Student: The target is profilin from Ceratobasidium sp. AG-Ba: MSWNPLAETFKTNSAINGVPCFDQIIIMDAAGNMWGASSGFTNLPDAERKAIPNLFKNPDSARAGGITINGKKYFVLQADENMIMGKKGGDGCVAMKTKGAIVVTTHVPPIQTPELVNKTEPVVQYLKEQGH

The starting nanobody, numbered sequentially, is: EVQLVESGGGLVQPGGSLRLSCTASGMLVSKNTAGWYRQAPGNQRELAATISSGGTIKYADSVKGRFTISRDKNTVYLQMNSLKPEDTAVYYCHLKPYVLGLGSVTYWGQGTQVTVSS

Tutor: Every structure and outcome here is a computed prediction, with no binding measurement behind it.

Student: The binder's Gly101, in CDR3, grazes the target's Asn13. What's Gly101 to Thr likely to do to binding?

Tutor: Likely diminish it, so the starting design remains the template. The mutant has no reliable placement on profilin. Glycine allows backbone bends that branched threonine resists, and this loop may need one.

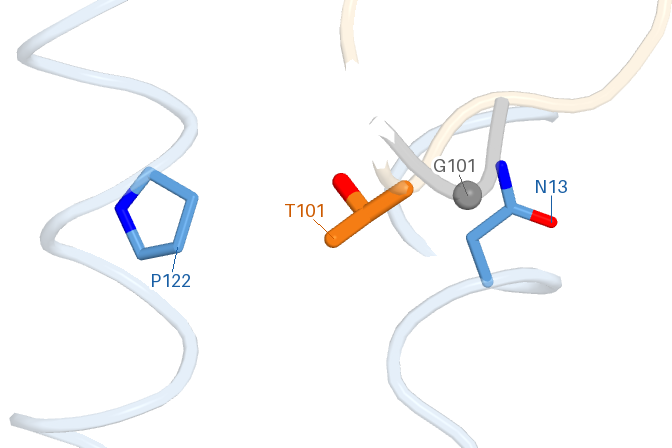
Gly101 to Thr near target Asn13 and Pro122, with old side chains gray, new ones orange and target residues blue. Here and below, any dashes link polar atoms that lie close in one sampled model; the description keeps to bonds found in a majority of the models.

Student: In CDR3, Pro97 rests against the target's Leu6, and Gly103 brushes its Thr9 and Asn13. Is Pro97 to Val with Gly103 to Phe an upgrade?

Tutor: No, a predicted downgrade, with an uncertain binding position. Losing proline's rigidity or replacing glycine with a bulky ring could each distort the loop.

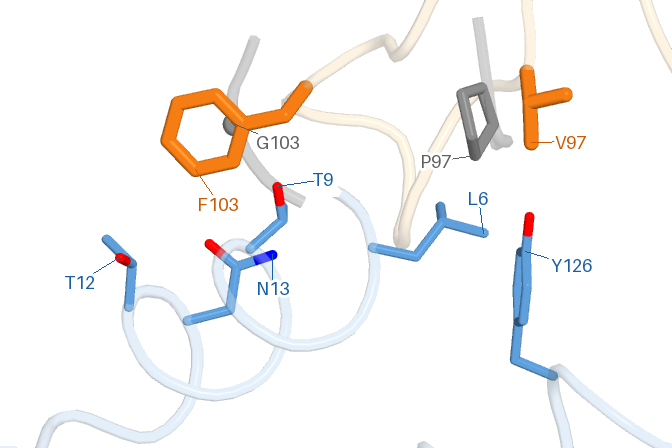
Pro97 to Val and Gly103 to Phe, with target Leu6, Thr9, Asn13 and Tyr126.

Student: Gly26 in CDR1 hydrogen-bonds through its backbone to the target's His132, while Leu102 in CDR3 skims its Thr9 and Asn13. Is the target expected to be bound less tightly after Gly26 to Ala and Leu102 to Met?

Tutor: Yes, less tightly in the prediction, which settles on no clear arrangement. Alanine might strain CDR1, or methionine might fit less well, but this pair cannot tell us which.

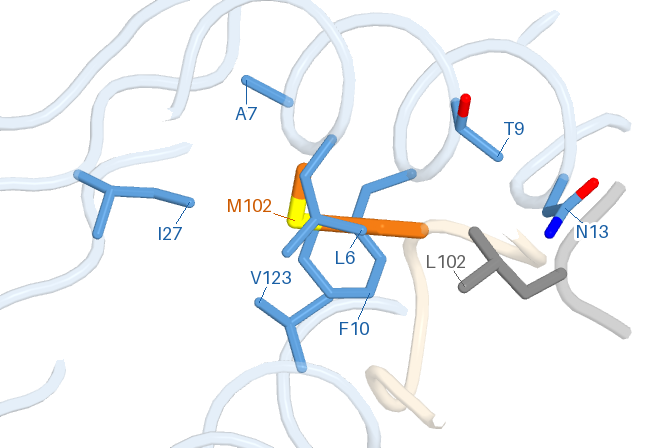
Leu102 to Met, overlaid on the template's pose, near target Thr9, Phe10 and Asn13.

Student: Further along CDR3, Val105 contacts the target's Pro5, and Tyr107 lies against its Met1 and hydrogen-bonds to its Ser2 backbone. Do Val105 to Asn and Tyr107 to His render the binder less effective in the model?

Tutor: Yes, less effective, and its modelled position is unreliable. Both edits put more polar groups against nonpolar target residues, and the shorter histidine may not reach Ser2.

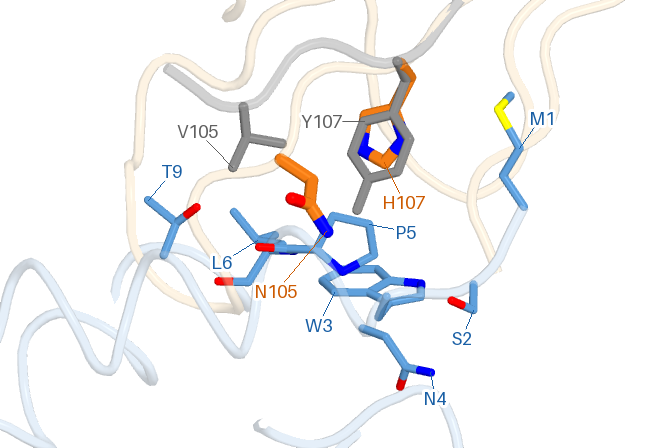
Val105 to Asn and Tyr107 to His, overlaid on the template's pose, near target Met1, Ser2 and Pro5.

Student: CDR3's Tyr98 has only glancing contact with the target's Tyr126, as Gly101 does with Asn13. Could you let me know whether Tyr98 to Val with Gly101 to Tyr is likely to hurt the interaction?

Tutor: Yes, it likely hurts it, and no dependable complex emerges. That fits a need for glycine at 101, though losing Tyr98's ring could also matter.

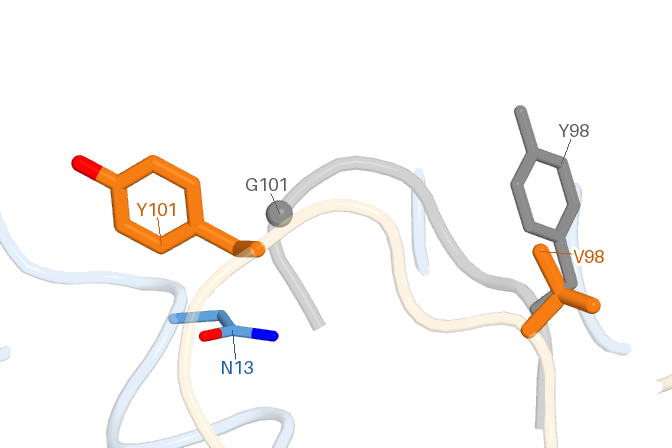
Tyr98 to Val and Gly101 to Tyr, with target Asn13.

Student: Leu28 in CDR1 leans on the target's Gln130 and makes a backbone hydrogen bond to it. Is the Leu28 to Gln mutant predicted to bind more tightly than the template?

Tutor: No; predicted binding is weaker, and the placement is doubtful. Glutamine has the same backbone groups, so the loss probably involves leucine's nonpolar packing or its support of the loop.

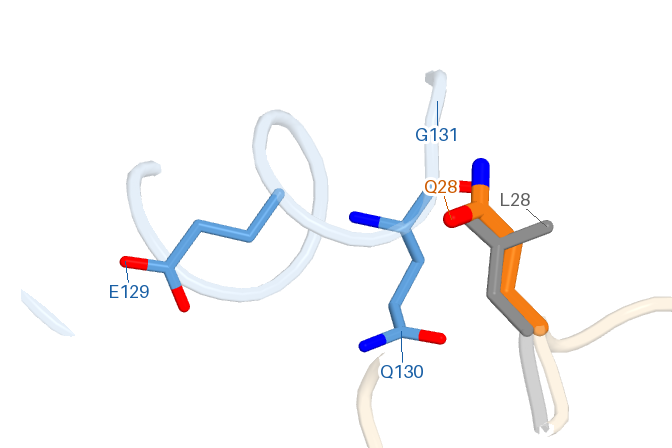
Leu28 to Gln beside target Glu129, Gln130 and Gly131.

Student: Both CDR3 glycines lightly touch the target's Asn13, and Gly103 also its Thr9. What are Gly101 to Ala and Gly103 to Asn likely to do to binding?

Tutor: Likely diminish it, leaving the pose unresolved. Even these modest side chains may restrict the turn, though neither edit can be blamed individually.

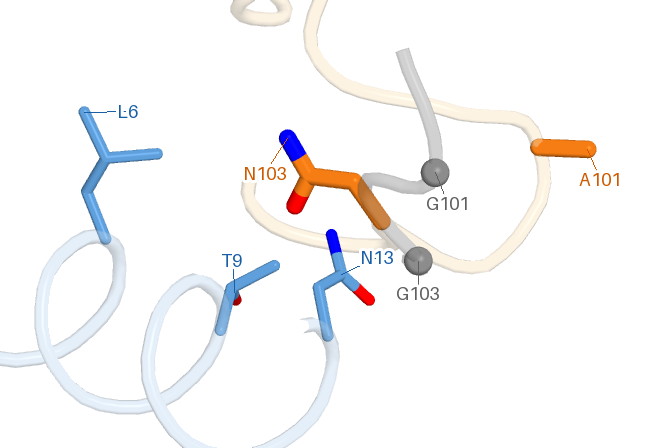
Gly101 to Ala and Gly103 to Asn near target Leu6, Thr9 and Asn13.

Student: The binder's Leu102 just reaches the target's Thr9 and Asn13, and Val105 sits on its Pro5. Is Leu102 to Trp with Val105 to Thr an upgrade?

Tutor: No, a computed downgrade, without a trustworthy fit. Tryptophan may be too large, or threonine's hydroxyl may be unwelcome against a proline ring.

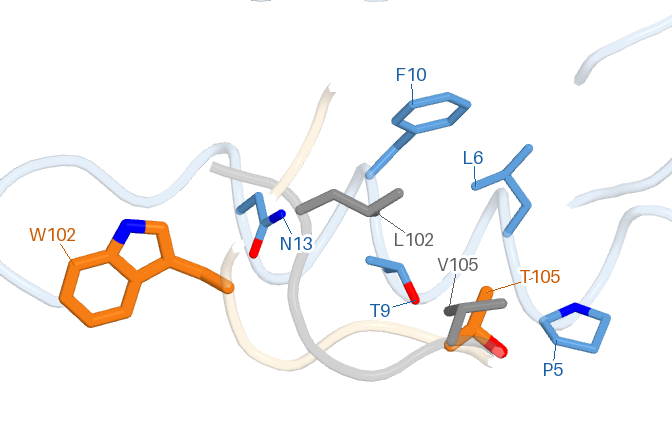
Leu102 to Trp and Val105 to Thr near target Pro5, Thr9, Phe10 and Asn13.

Student: In CDR1, Asn32 hydrogen-bonds to the target's Tyr126 and Gln130, while Ala34 has no lasting target contact. Is the target expected to be bound less tightly after Asn32 to His and Ala34 to Ser?

Tutor: No, more tightly by prediction, so this mutant becomes the template. His32 hydrogen-bonds to Tyr126 and packs against it but loses the bond to Gln130, and Ser34 makes no steady contact.

Elsewhere, the binder's Val99 gains contact with the target's Pro122, and Leu102 with its Phe10 and Ser14, while Gly26 loses its bond to His132. CDR3 seems better seated, but either edit could be responsible.

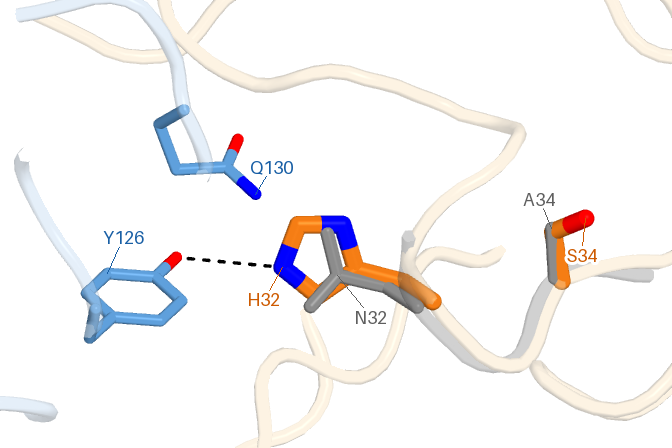
Asn32 to His and Ala34 to Ser, with target Tyr126 and Gln130.

Student: Leu102 now nestles against the target's Phe10, Ser14 and Phe22, with a backbone hydrogen bond to its Asn13. Does Leu102 to Met alone render the binder less effective in the model?

Tutor: Yes, far less effective, with no credible pose. Methionine is also hydrophobic, so this patch probably prefers leucine's branched shape to a longer, more flexible chain.

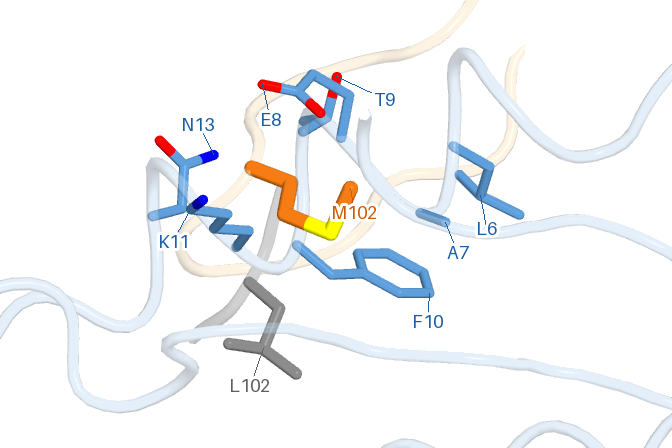
Leu102 to Met, overlaid on the template's pose, near target Thr9, Phe10 and Asn13.

Student: With Pro97 on the target's Leu6 and Leu102 in that same patch, are Pro97 to Thr and Leu102 to Asp likely to hurt the interaction?

Tutor: Yes, they likely hurt it badly, and the binder's position becomes uncertain. Burying a charge against phenylalanines should be costly, and losing proline may also loosen the loop.

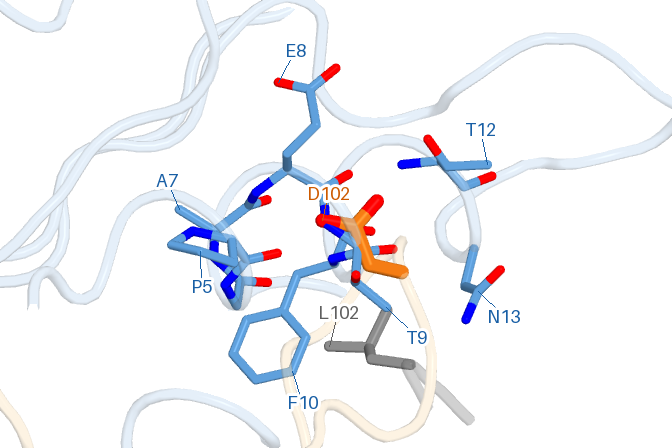
Leu102 to Asp, overlaid on the template's pose, near target Thr9, Phe10 and Asn13.

Student: Leu100 in CDR3 only grazes the target's Pro122. Is the Leu100 to Trp mutant predicted to bind more tightly than the template?

Tutor: No; predicted binding is much weaker, with no convincing placement. So faint a contact doesn't explain that, though the large ring might disturb the loop's shape.

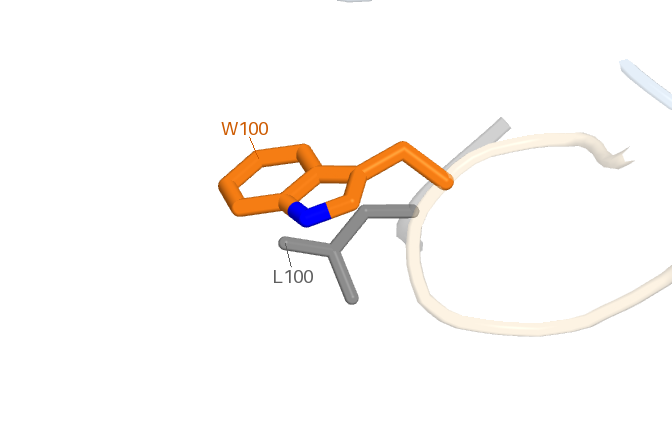
Leu100 to Trp, with no target residue close enough to be drawn.

Student: Tyr107 still lies against the target's Met1 and hydrogen-bonds to its Ser2 backbone. What's Tyr107 to Phe likely to do to binding?

Tutor: Likely diminish it greatly, and the modelled complex is no longer dependable. Only the hydroxyl is removed, which suggests that its bond to Ser2 is an important anchor.

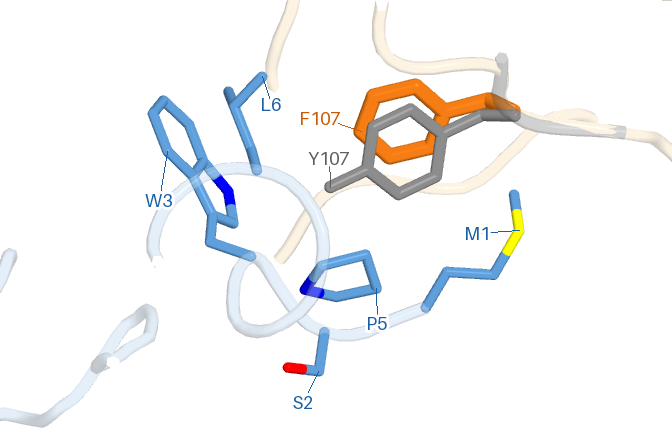
Tyr107 to Phe, overlaid on the template's pose, near target Met1, Ser2 and Trp3.

Student: Gly54 in CDR2 has no regular target contact, and Leu100 brushes the target's Pro122. Is Gly54 to Lys with Leu100 to Pro an upgrade?

Tutor: Yes, a predicted upgrade, and both edits enter the template. Lys54 makes no steady contact and Pro100 still only brushes Pro122, so contacts don't explain the gain. Proline might hold CDR3 in a useful shape, but its effect cannot be separated from lysine's.

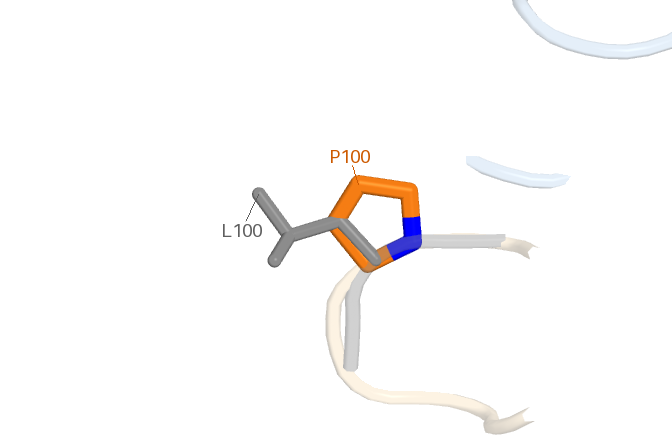
Leu100 to Pro, with no target residue close enough to be drawn.

Student: The binder's His32 hydrogen-bonds to the target's Tyr126 and presses against both it and Gln130. Is the target expected to be bound less tightly after His32 to Asn?

Tutor: No, much more tightly in the prediction, and the edit is kept. Asn32 hydrogen-bonds to both Tyr126 and Gln130 while still packing against Tyr126. Its compact amide apparently bridges them better than histidine's ring. This restores the starting residue, hinting that the earlier gain owed more to Ser34, though that edit never appears alone.

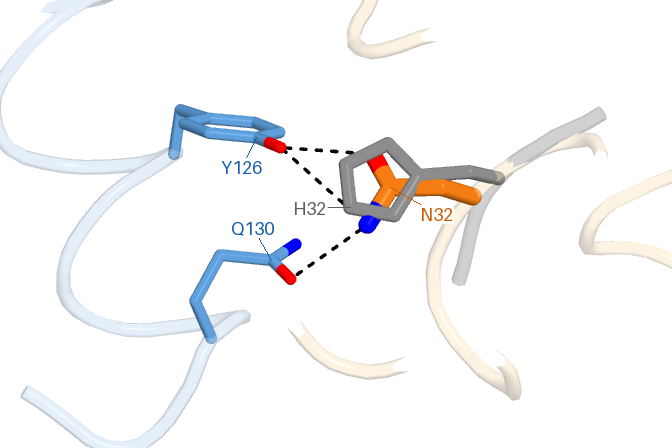
His32 to Asn beside target Tyr126 and Gln130.

Student: Which design is best overall?

Tutor: This last mutant, predicted to bind far better than the start, with a confidently modelled interface. It carries Ala34 to Ser, Gly54 to Lys and Leu100 to Pro: EVQLVESGGGLVQPGGSLRLSCTASGMLVSKNTSGWYRQAPGNQRELAATISSKGTIKYADSVKGRFTISRDKNTVYLQMNSLKPEDTAVYYCHLKPYVPGLGSVTYWGQGTQVTVSS

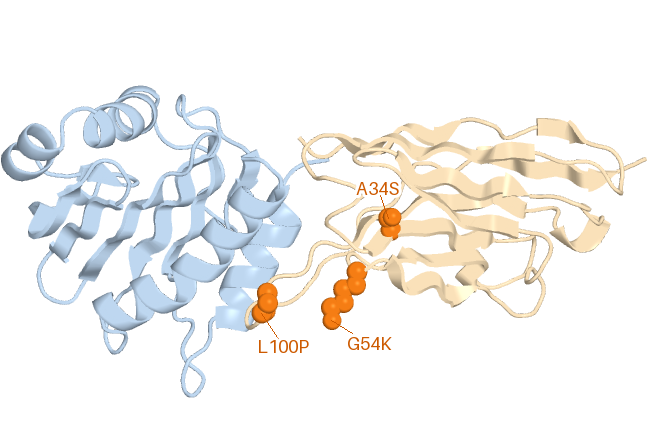
The final complex, with the target pale blue, the binder pale orange and side chains that differ from the start as orange spheres.

Student: What does this target want from a binder?

Tutor: The predictions favor nonpolar CDR3 side chains against profilin's helices: Pro97 on its Leu6 and Tyr126, Val99 on its Phe10, Pro122 and Tyr126, Val105 on its Pro5, Leu6 and Thr9, and notably Leu102 on its Phe10, Ser14 and Phe22.

They also favor hydrogen bonds at both ends of the target's chain. The binder's Tyr107 reaches Ser2, beside the contacts of its Glu1, Val2 and Leu4 with Met1 and of Met27 with Trp3. Asn32 bridges the target's Tyr126 and Gln130, supported by backbone bonds from Leu28 and Lys31 to Gln130 and from Gly26 to His132.

Keep Ser34, Lys54 and Pro100 together, since their separate contributions are unknown. The predictions argue against replacing Leu102 or Gly101, removing Tyr107's hydroxyl, or placing glutamine at 28 or tryptophan at 100. Changes to Pro97, Gly103 and Val105 also look unfavorable, though that evidence comes only from paired edits.